Recognition of a phage tail assembly chaperone by a helical minibinder

The site considered here poses a mixed chemical problem. Methionine, leucine and aromatic side chains offer a nonpolar surface, but charged residues and loops with exposed backbone groups lie among them. A binder has to cover the nonpolar surface without crowding it, while compensating any polar group from which it displaces water. The target is the phage tail assembly chaperone protein (TAC), and the binder is a 68-residue miniprotein that meets it with two helices.

Target sequence: MADVTGALHHDFGGKTYTLRLTLGGISKLQGKYGNDLGGLLDGGIEGVPPFGMMIDIIAAALEKGERISADDAADLADDMLTADRSIMEKVMKAAFPDQVGNAQAPKAKT

Starting binder sequence: SEVARLLRDHRAYSRPMARVFDERLEANAGGSERARLAREALRVLRPIFARQMAEGERRLERRLRAEQ

Modelled complex:
Amino acid sequence: MADVTGALHHDFGGKTYTLRLTLGGISKLQGKYGNDLGGLLDGGIEGVPPFGMMIDIIAAALEKGERISADDAADLADDMLTADRSIMEKVMKAAFPDQVGNAQAPKAKT
Amino acid sequence: SEVARLLRDHRAYSRPMARVFDERLEANAGGSERARLAREALRVLRPIFARQMAEGERRLERRLRAEQ
Repeated sequence: MADVTGALHHDFGGKTYTLRLTLGGISKLQGKYGNDLGGLLDGGIEGVPPFGMMIDIIAAALEKGERISADDAADLADDMLTADRSIMEKVMKAAFPDQVGNAQAPKAKT
Repeated sequence: SEVARLLRDHRAYSRPMARVFDERLEANAGGSERARLAREALRVLRPIFARQMAEGERRLERRLRAEQ
């Protein structure tokens, strides 16, 4: 079923998961990362750049698409991203589909 | 080296993702409410993503140089 925000249906570990990136999830990311402009944390190990944030994005999408806890969503997101680097792109395309003519609605004129 | 591999992986992921953001913005350039909301969301997420990617790339480049 297509959604206004669009959802990704992703097979992983023998189950199909729904990942839906929403404005609420993005707003939380803005609060978490948008204020850290000095971003010079010398955290060393977690300083490896994109995967921590990518995990957060995918976890937020899993929380909205599934009925699971934030902790379970983070674990799944980590595993999913490790297994499929393209999952973030897929989530983005599902959340922000082409708006020419229609979003995700069927093209049938009924 | 491991750092070189991490840097290569980082670039291989971050560069296509920058194009994805641009593509999604263009795909939602229309005047509908849905397109406007999508652009607002993308305008929030894109600079955050870009900043994190740039910082990470710089850190990996520094680590690689230190290996040499």

All structures and outcomes described here come from computer models, and none has been checked by experiment. Each variant carries one or more swaps in the binder and is compared with the reference, meaning the best design up to that point. The starting binder is the first reference.

1. The swaps p.Tyr13Phe and p.Pro16His, both in helix 1, are together predicted to improve binding. Phe13 keeps the contacts of the tyrosine with target Met54, Arg85 and Met88, without bringing a hydroxyl to this largely nonpolar patch. Pro16 has no steady partner, whereas His16 lies against target Glu89 and forms a hydrogen bond with it. Removing proline may also favor the helix, although the contributions of the two swaps cannot be separated. Binder His10 and Met53 lose contact with target Pro50. The variant becomes the reference.

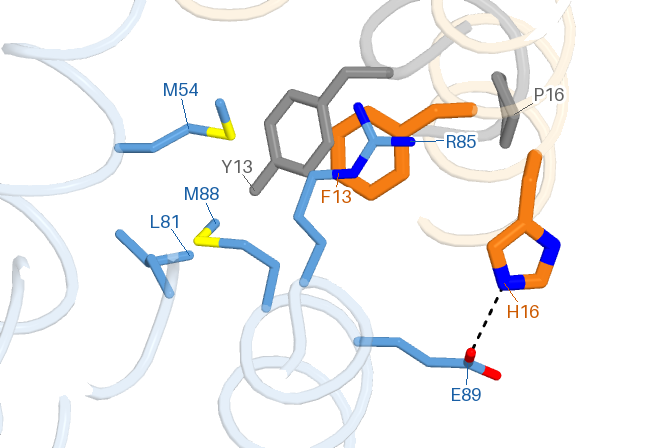
The swaps p.Tyr13Phe and p.Pro16His near target Met54, Arg85, Met88 and Glu89, with old side chains in gray, new ones in orange and target residues in blue. The close-ups each come from a single predicted structure, whose polar contacts are dashed; the text goes by what most predictions agree on, which may be fewer bonds.

2. The variant p.Ala41Leu is predicted to impair binding severely. In the reference, the methyl group of binder Ala41, in helix 2, rests against target Phe96. With leucine there, the model finds no reliable arrangement of the complex, so no new contacts can be described. The likely reason is a lack of room for the larger side chain, and alanine is retained.

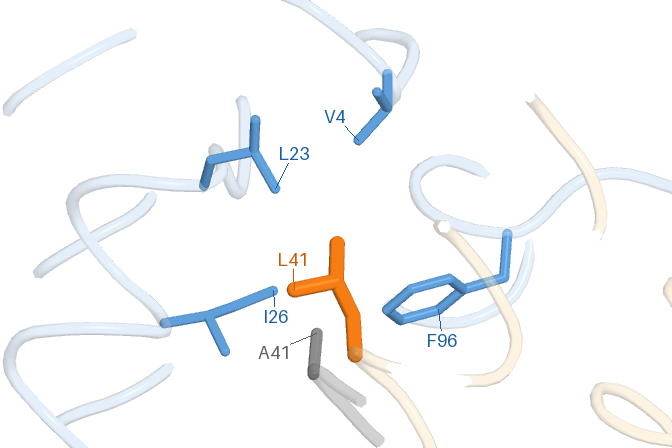
The swap p.Ala41Leu with target Leu23, Ile26 and Phe96.

3. A large predicted impairment of binding follows p.Asn28Ala. Asn28, in helix 1, only grazes target Phe96, Pro97 and Gln99 in the reference, yet without it the binder cannot be placed with confidence. In the starting complex this asparagine forms hydrogen bonds with Gln99 and the backbone of Pro97, which suggests that its amide helps to position the binder against the target loop. A methyl group cannot do this. The reference stands.

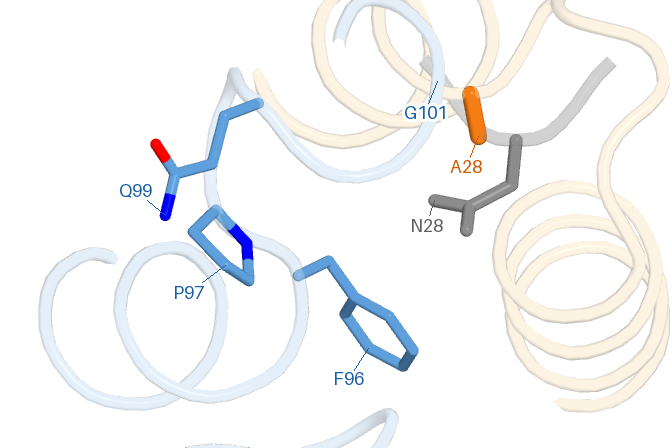
The swap p.Asn28Ala beside target Phe96, Pro97 and Gln99.

4. Making the swap p.Gln52Gly in helix 2 is predicted to improve binding. Gln52 lies against target Met53, while glycine only brushes that residue and target Pro50. The gains appear elsewhere: binder Val20 reaches target Met92, binder Ile48 reaches Leu29, and binder Leu45 exchanges Met92 for Ile57. Glycine usually destabilizes a helix, but removing the glutamine side chain may let the nonpolar faces settle together more closely. This variant is the new reference.

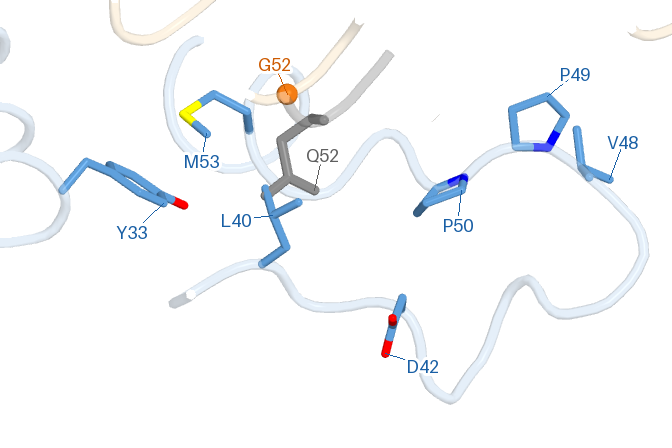
The swap p.Gln52Gly near target Tyr33, Pro50 and Met53.

5. Combined, p.Leu37Val and p.Leu60Lys in helix 2 are predicted to impair binding. Val37 makes firmer contact with target Leu23 than the leucine does, and neither residue at position 60 has a steady partner. However, binder Val20 loses target Met92, and the backbone hydrogen bond between binder Ala27 and target Gln99 disappears. The local contacts do not explain the decline, though valine is a poorer helix former than leucine. Neither swap is kept.

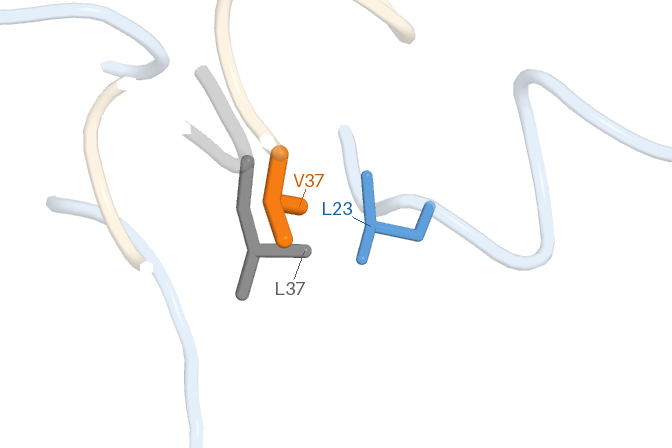
The swap p.Leu37Val next to target Leu23.

6. With p.Arg59Tyr, the prediction is for improved binding. Both side chains at this helix 2 position contact target Pro50, but an aromatic face is a common partner for a proline ring and probably fits it better than a flexible, charged chain. Binder Leu45 regains target Met92, and binder Phe49 takes over from Ile48 against target Met53. The Val20 contact and Ala27 hydrogen bond lost in variant 5 are lost here too, so their absence need not make a design worse. Tyr59 enters the reference.

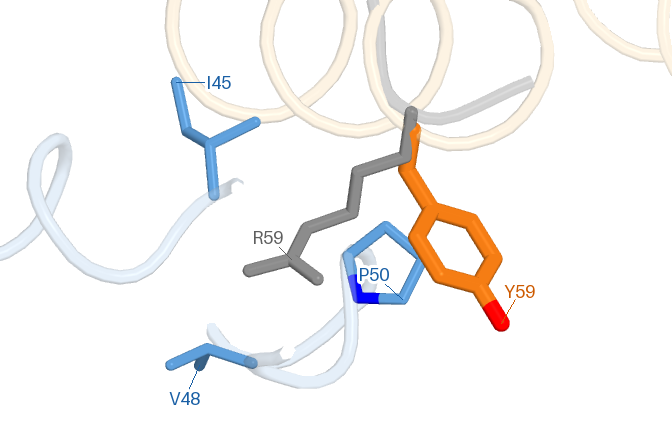
The swap p.Arg59Tyr with target Ile45, Val48 and Pro50, shown with the old binder superposed on the new pose.

7. The swap p.Ala41Tyr is predicted to impair binding greatly. Where alanine meets only target Phe96, tyrosine also reaches Leu23 and Ile26, and the binder shifts on the target. Taken with the leucine variant, this suggests that position 41 sits in a tight space, where a large side chain gains neighbors only by disturbing the wider fit. Ala41 stays.

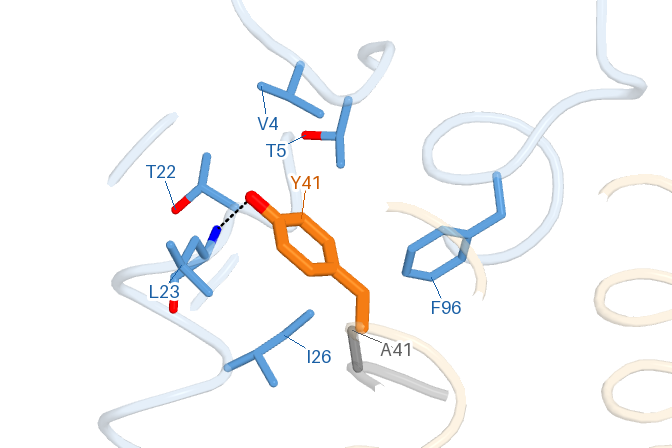
The swap p.Ala41Tyr among target Leu23, Ile26 and Phe96.

8. For p.Asn28Asp in helix 1 with p.Arg34Val in helix 2, the model predicts severely impaired binding. In the reference, Asn28 lightly touches target Phe96, Pro97 and Gln99, and Arg34 skims target Val4. The variant has no dependable bound structure. Aspartate has nearly the shape of asparagine but cannot donate a hydrogen bond to a backbone carbonyl, and it brings a negative charge near target Asp98. That reading agrees with the alanine variant, although the loss of Arg34 may also contribute. Both swaps are dropped.

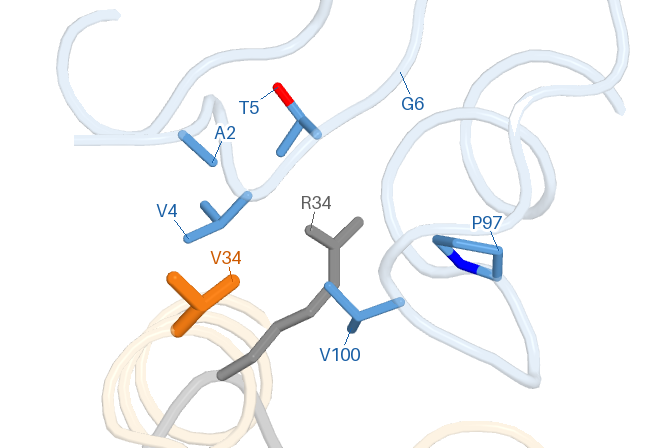
The swap p.Arg34Val near target Val4, Thr5, Pro97 and Val100.

9. The helix 2 pair p.Leu42Ile and p.Tyr59Trp is predicted to leave binding essentially unchanged. Binder Ile42 contacts target Phe96 as leucine does, and Trp59 covers target Pro50 as tyrosine does. Each swap preserves both chemical class and partner, so the two positions appear to tolerate close substitutes, unless opposite effects cancel. The reference keeps leucine and tyrosine.

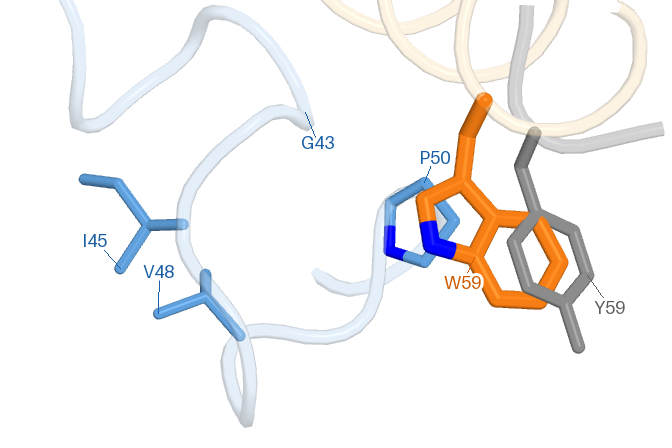
The swap p.Tyr59Trp beside target Ile45, Val48 and Pro50.

10. Introducing p.Ala4Glu in helix 1 and p.Glu55Arg in helix 2 is predicted to improve binding. Position 4 has no steady target contact before or after. Glu55 scarcely reaches target Pro50, whereas Arg55 lies along target Val48 and Pro50 and forms hydrogen bonds with the backbone of target Leu41 and Val48. A guanidinium group suits exposed carbonyl oxygens, which a carboxylate would repel. Binder Asn28 also recovers its hydrogen bond to the Pro97 backbone and contacts Gln99. The contacts point to Arg55 as the likelier cause, but the swaps are not tested apart, and both pass into the reference.

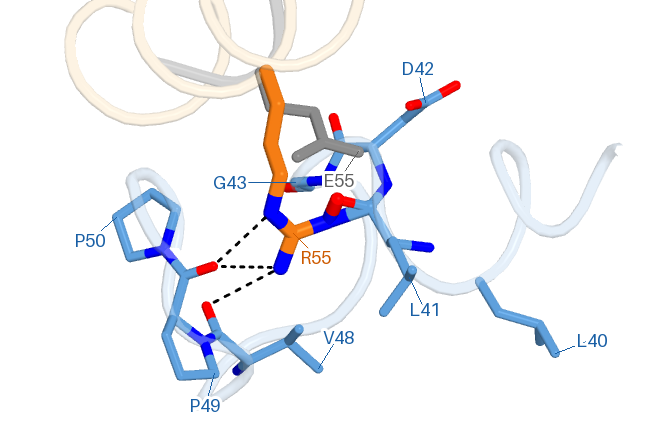
The swap p.Glu55Arg with target Leu41, Asp42, Val48 and Pro50.

11. Two swaps in helix 1, p.His10Leu and p.Val20Phe, are predicted to impair binding heavily. Position 10 moves from target Phe51 to Pro50, and position 20 leaves target Glu89 for Met92, Lys93 and Phe96. The binder shifts, so that its Phe13 loses target Arg85 and its Met17 loses Met88 and Glu89. New interactions of binder Arg55 with the target Gly38 backbone and of binder Tyr59 with Pro49 do not compensate. The bulky Phe20 may push helix 1 out of place, though Leu10 could share responsibility. The variant is set aside.

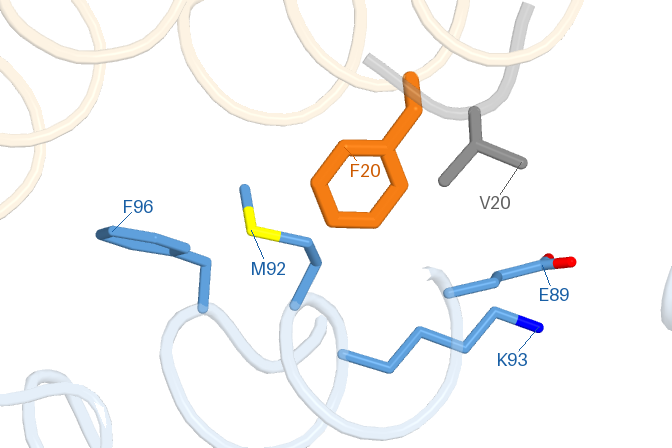
The swap p.Val20Phe near target Glu89, Met92, Lys93 and Phe96.

12. Little change in binding is predicted for p.Arg51Tyr in helix 2. Arg51 forms a hydrogen bond with the backbone of target Tyr33. Tyrosine gives this up and settles among target Leu37, Leu40, Leu41 and Met53. The nonpolar contact gained seems roughly to balance the polar interaction lost, and the reference retains arginine.

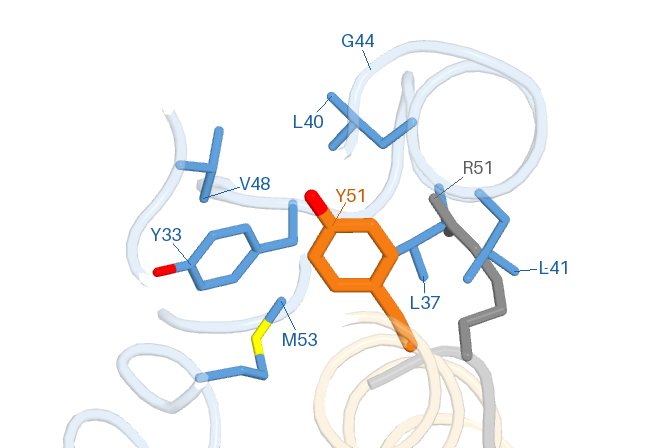
The swap p.Arg51Tyr with target Tyr33, Leu37, Leu40, Leu41 and Met53.

13. The swap p.Leu60Ile has no appreciable predicted effect on binding. In the present reference, Leu60 in helix 2 contacts target Phe51, and its isomer does the same, as expected if either aliphatic shape suits the ring. Elsewhere, binder Phe13 loses target Met88, Ile48 loses target Leu29, and Arg51 loses its hydrogen bond to the target Tyr33 backbone, all without evident cost. Leu60 remains.

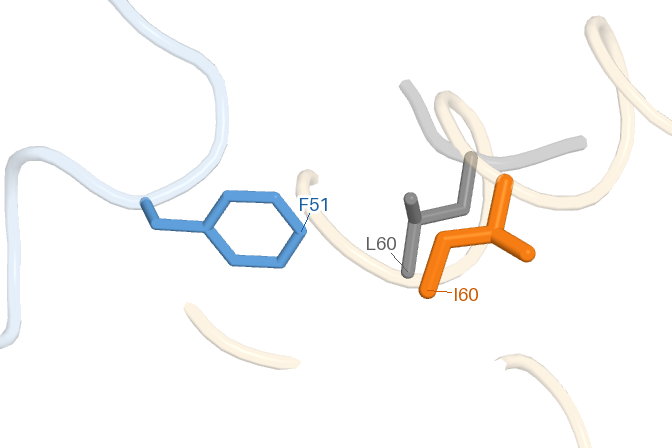
The swap p.Leu60Ile next to target Phe51.

14. When p.Ala27Arg in helix 1 accompanies p.Gly56Glu in helix 2, predicted binding stays about level. Arg27 maintains contact with target Asp98 but lacks the backbone hydrogen bond that Ala27 makes with Gln99. Glu56 rests on target Pro50 and Phe51, which glycine hardly touches, and forms a salt bridge with target Arg85. Meanwhile, binder His10 loses Phe51 and binder Phe13 loses Met88. These losses, and the cost of taking charged groups out of water, may offset the salt bridge. Neither swap is adopted.

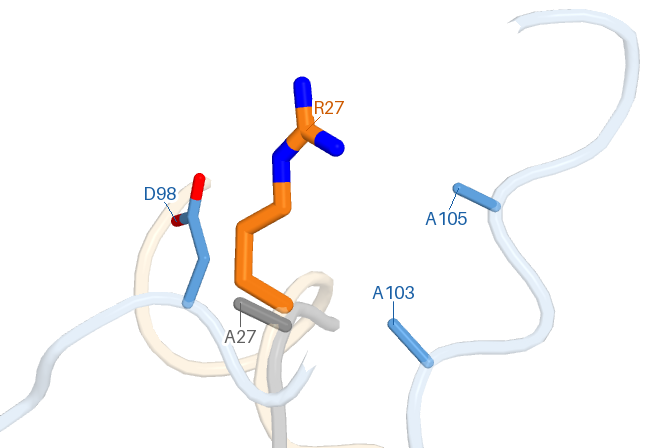
The swap p.Ala27Arg near target Asp98, Ala103 and Ala105.

15. The combination of p.Leu42Phe and p.Arg55Thr, both in helix 2, is predicted to impair binding sharply. The reference has binder Leu42 against target Phe96 and Arg55 hydrogen-bonded to the backbone of target Leu41 and Val48, but the variant yields no trustworthy placement. Threonine is probably too short to reach those groups, and phenylalanine may crowd a space that accepts leucine or isoleucine. Earlier references bind in the model without Arg55, so its loss may not be the whole explanation. The reference is unchanged.

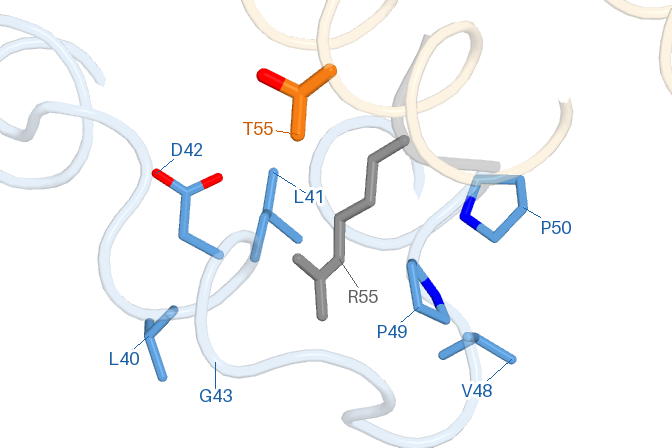
The swap p.Arg55Thr with target Leu41, Asp42, Val48 and Pro50.

16. Impaired binding is predicted for p.Phe13Tyr together with p.Ala27Asn in helix 1. Tyr13 keeps target Met54 and Arg85 and adds a hydrogen bond to the Arg85 backbone, but leaves Met88. Asn27 forms a hydrogen bond with target Asp98, while the backbone bond to Gln99 disappears. Binder Asn28 loses its hold on Pro97 and Gln99, and binder Leu45 loses target Met92. The new hydrogen bonds thus seem to come at the expense of the surrounding fit. The result agrees with a preference for Phe13 without isolating it, and both swaps are discarded.

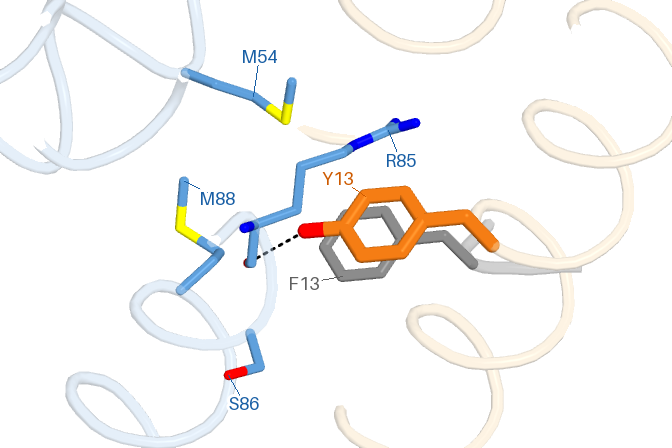
The swap p.Phe13Tyr among target Met54, Arg85 and Met88.

17. The variant p.Asp9Asn is predicted to bind about as well as the reference. Asp9, in helix 1, makes only glancing contact with target Arg85, while Asn9 forms a hydrogen bond to it through the binder backbone. Binder Arg34 loses contact with target Gln99. The charge at this peripheral position appears to matter little, and aspartate is kept.

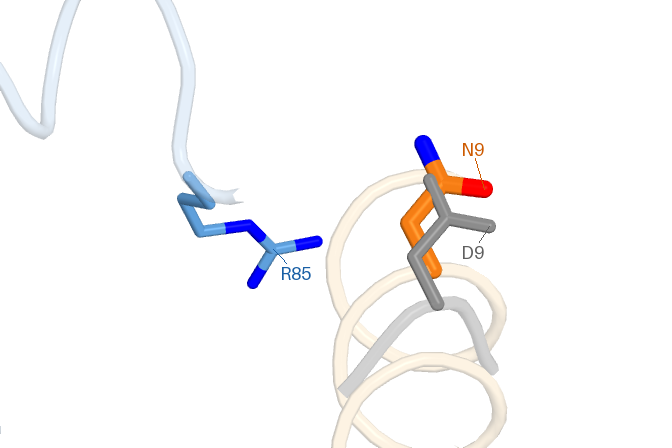
The swap p.Asp9Asn beside target Arg85.

18. Pairing p.Arg24Ser in helix 1 with p.Arg58Met in helix 2 is predicted to impair binding. Arg24 lies along target Lys93 and Phe96, forms a hydrogen bond with the Phe96 backbone and makes a salt bridge with Asp98. Serine retains only a faint contact with Phe96. Arg58 just reaches target Asp42, and Met58 has no steady partner. Binder Asn28 also loses its bond to the Pro97 backbone, and Arg34 loses target Gln99. The removal of Arg24 is the more plausible cause, though it is not tested alone. Both arginines stay.

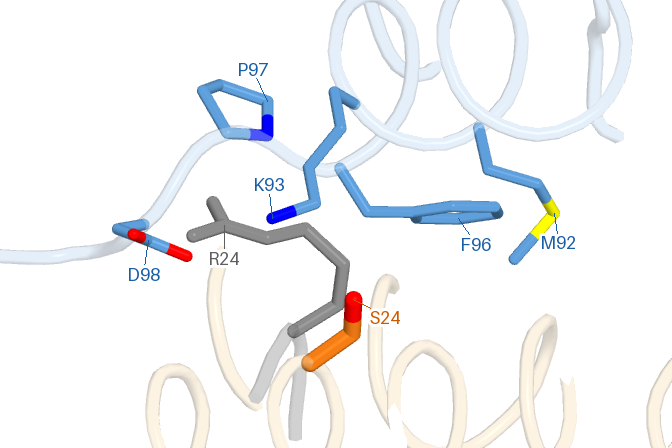
The swap p.Arg24Ser with target Lys93, Phe96, Pro97 and Asp98.

The best design overall is variant 10, which carries p.Ala4Glu, p.Tyr13Phe, p.Pro16His, p.Gln52Gly, p.Glu55Arg and p.Arg59Tyr. It is predicted to bind far better than the starting binder, and its interface is modelled with confidence.

Final binder sequence: SEVERLLRDHRAFSRHMARVFDERLEANAGGSERARLAREALRVLRPIFARGMARGERYLERRLRAEQ

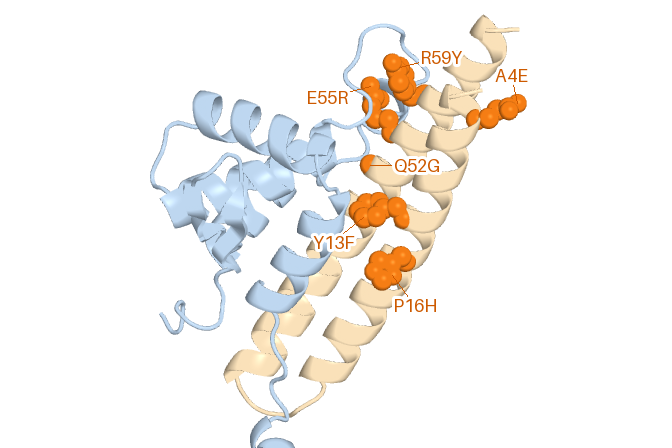
The whole final complex, with the target in pale blue, the binder in pale orange and the side chains that differ from the start as orange spheres.

For this target, the predictions favor a closely fitted nonpolar core. From helix 1, Phe13, Met17 and Phe21 cover target Met54, Met88 and Met92. From helix 2, Leu45 and Phe49 join them, Val44 and Ile48 meet the target helix that bears Ile26, Leu29 and Gln30, and Ala41 and Leu42 contact target Phe96. Binder position 41 is best left as alanine, position 42 accepts leucine or isoleucine, and position 52 does better with glycine than with glutamine. An aromatic ring at position 59 suits target Pro50, with an aliphatic residue at position 60 beside target Phe51.

Around this core, the predictions favor hydrogen-bond donors that reach the target's loops. Binder Arg24 and the neutral amide of Asn28 engage the stretch from Phe96 to Gln99, and binder Arg55 engages the backbone of target Leu41 and Val48. His16 adds a partner for target Glu89. The models argue against bulk at binder position 41 and against losing the amide at position 28. Less certainly, because these swaps come in pairs, they also disfavor phenylalanine at positions 20 and 42 and short side chains at positions 24 and 55. New contacts that displace the binder are best avoided, however attractive they look locally.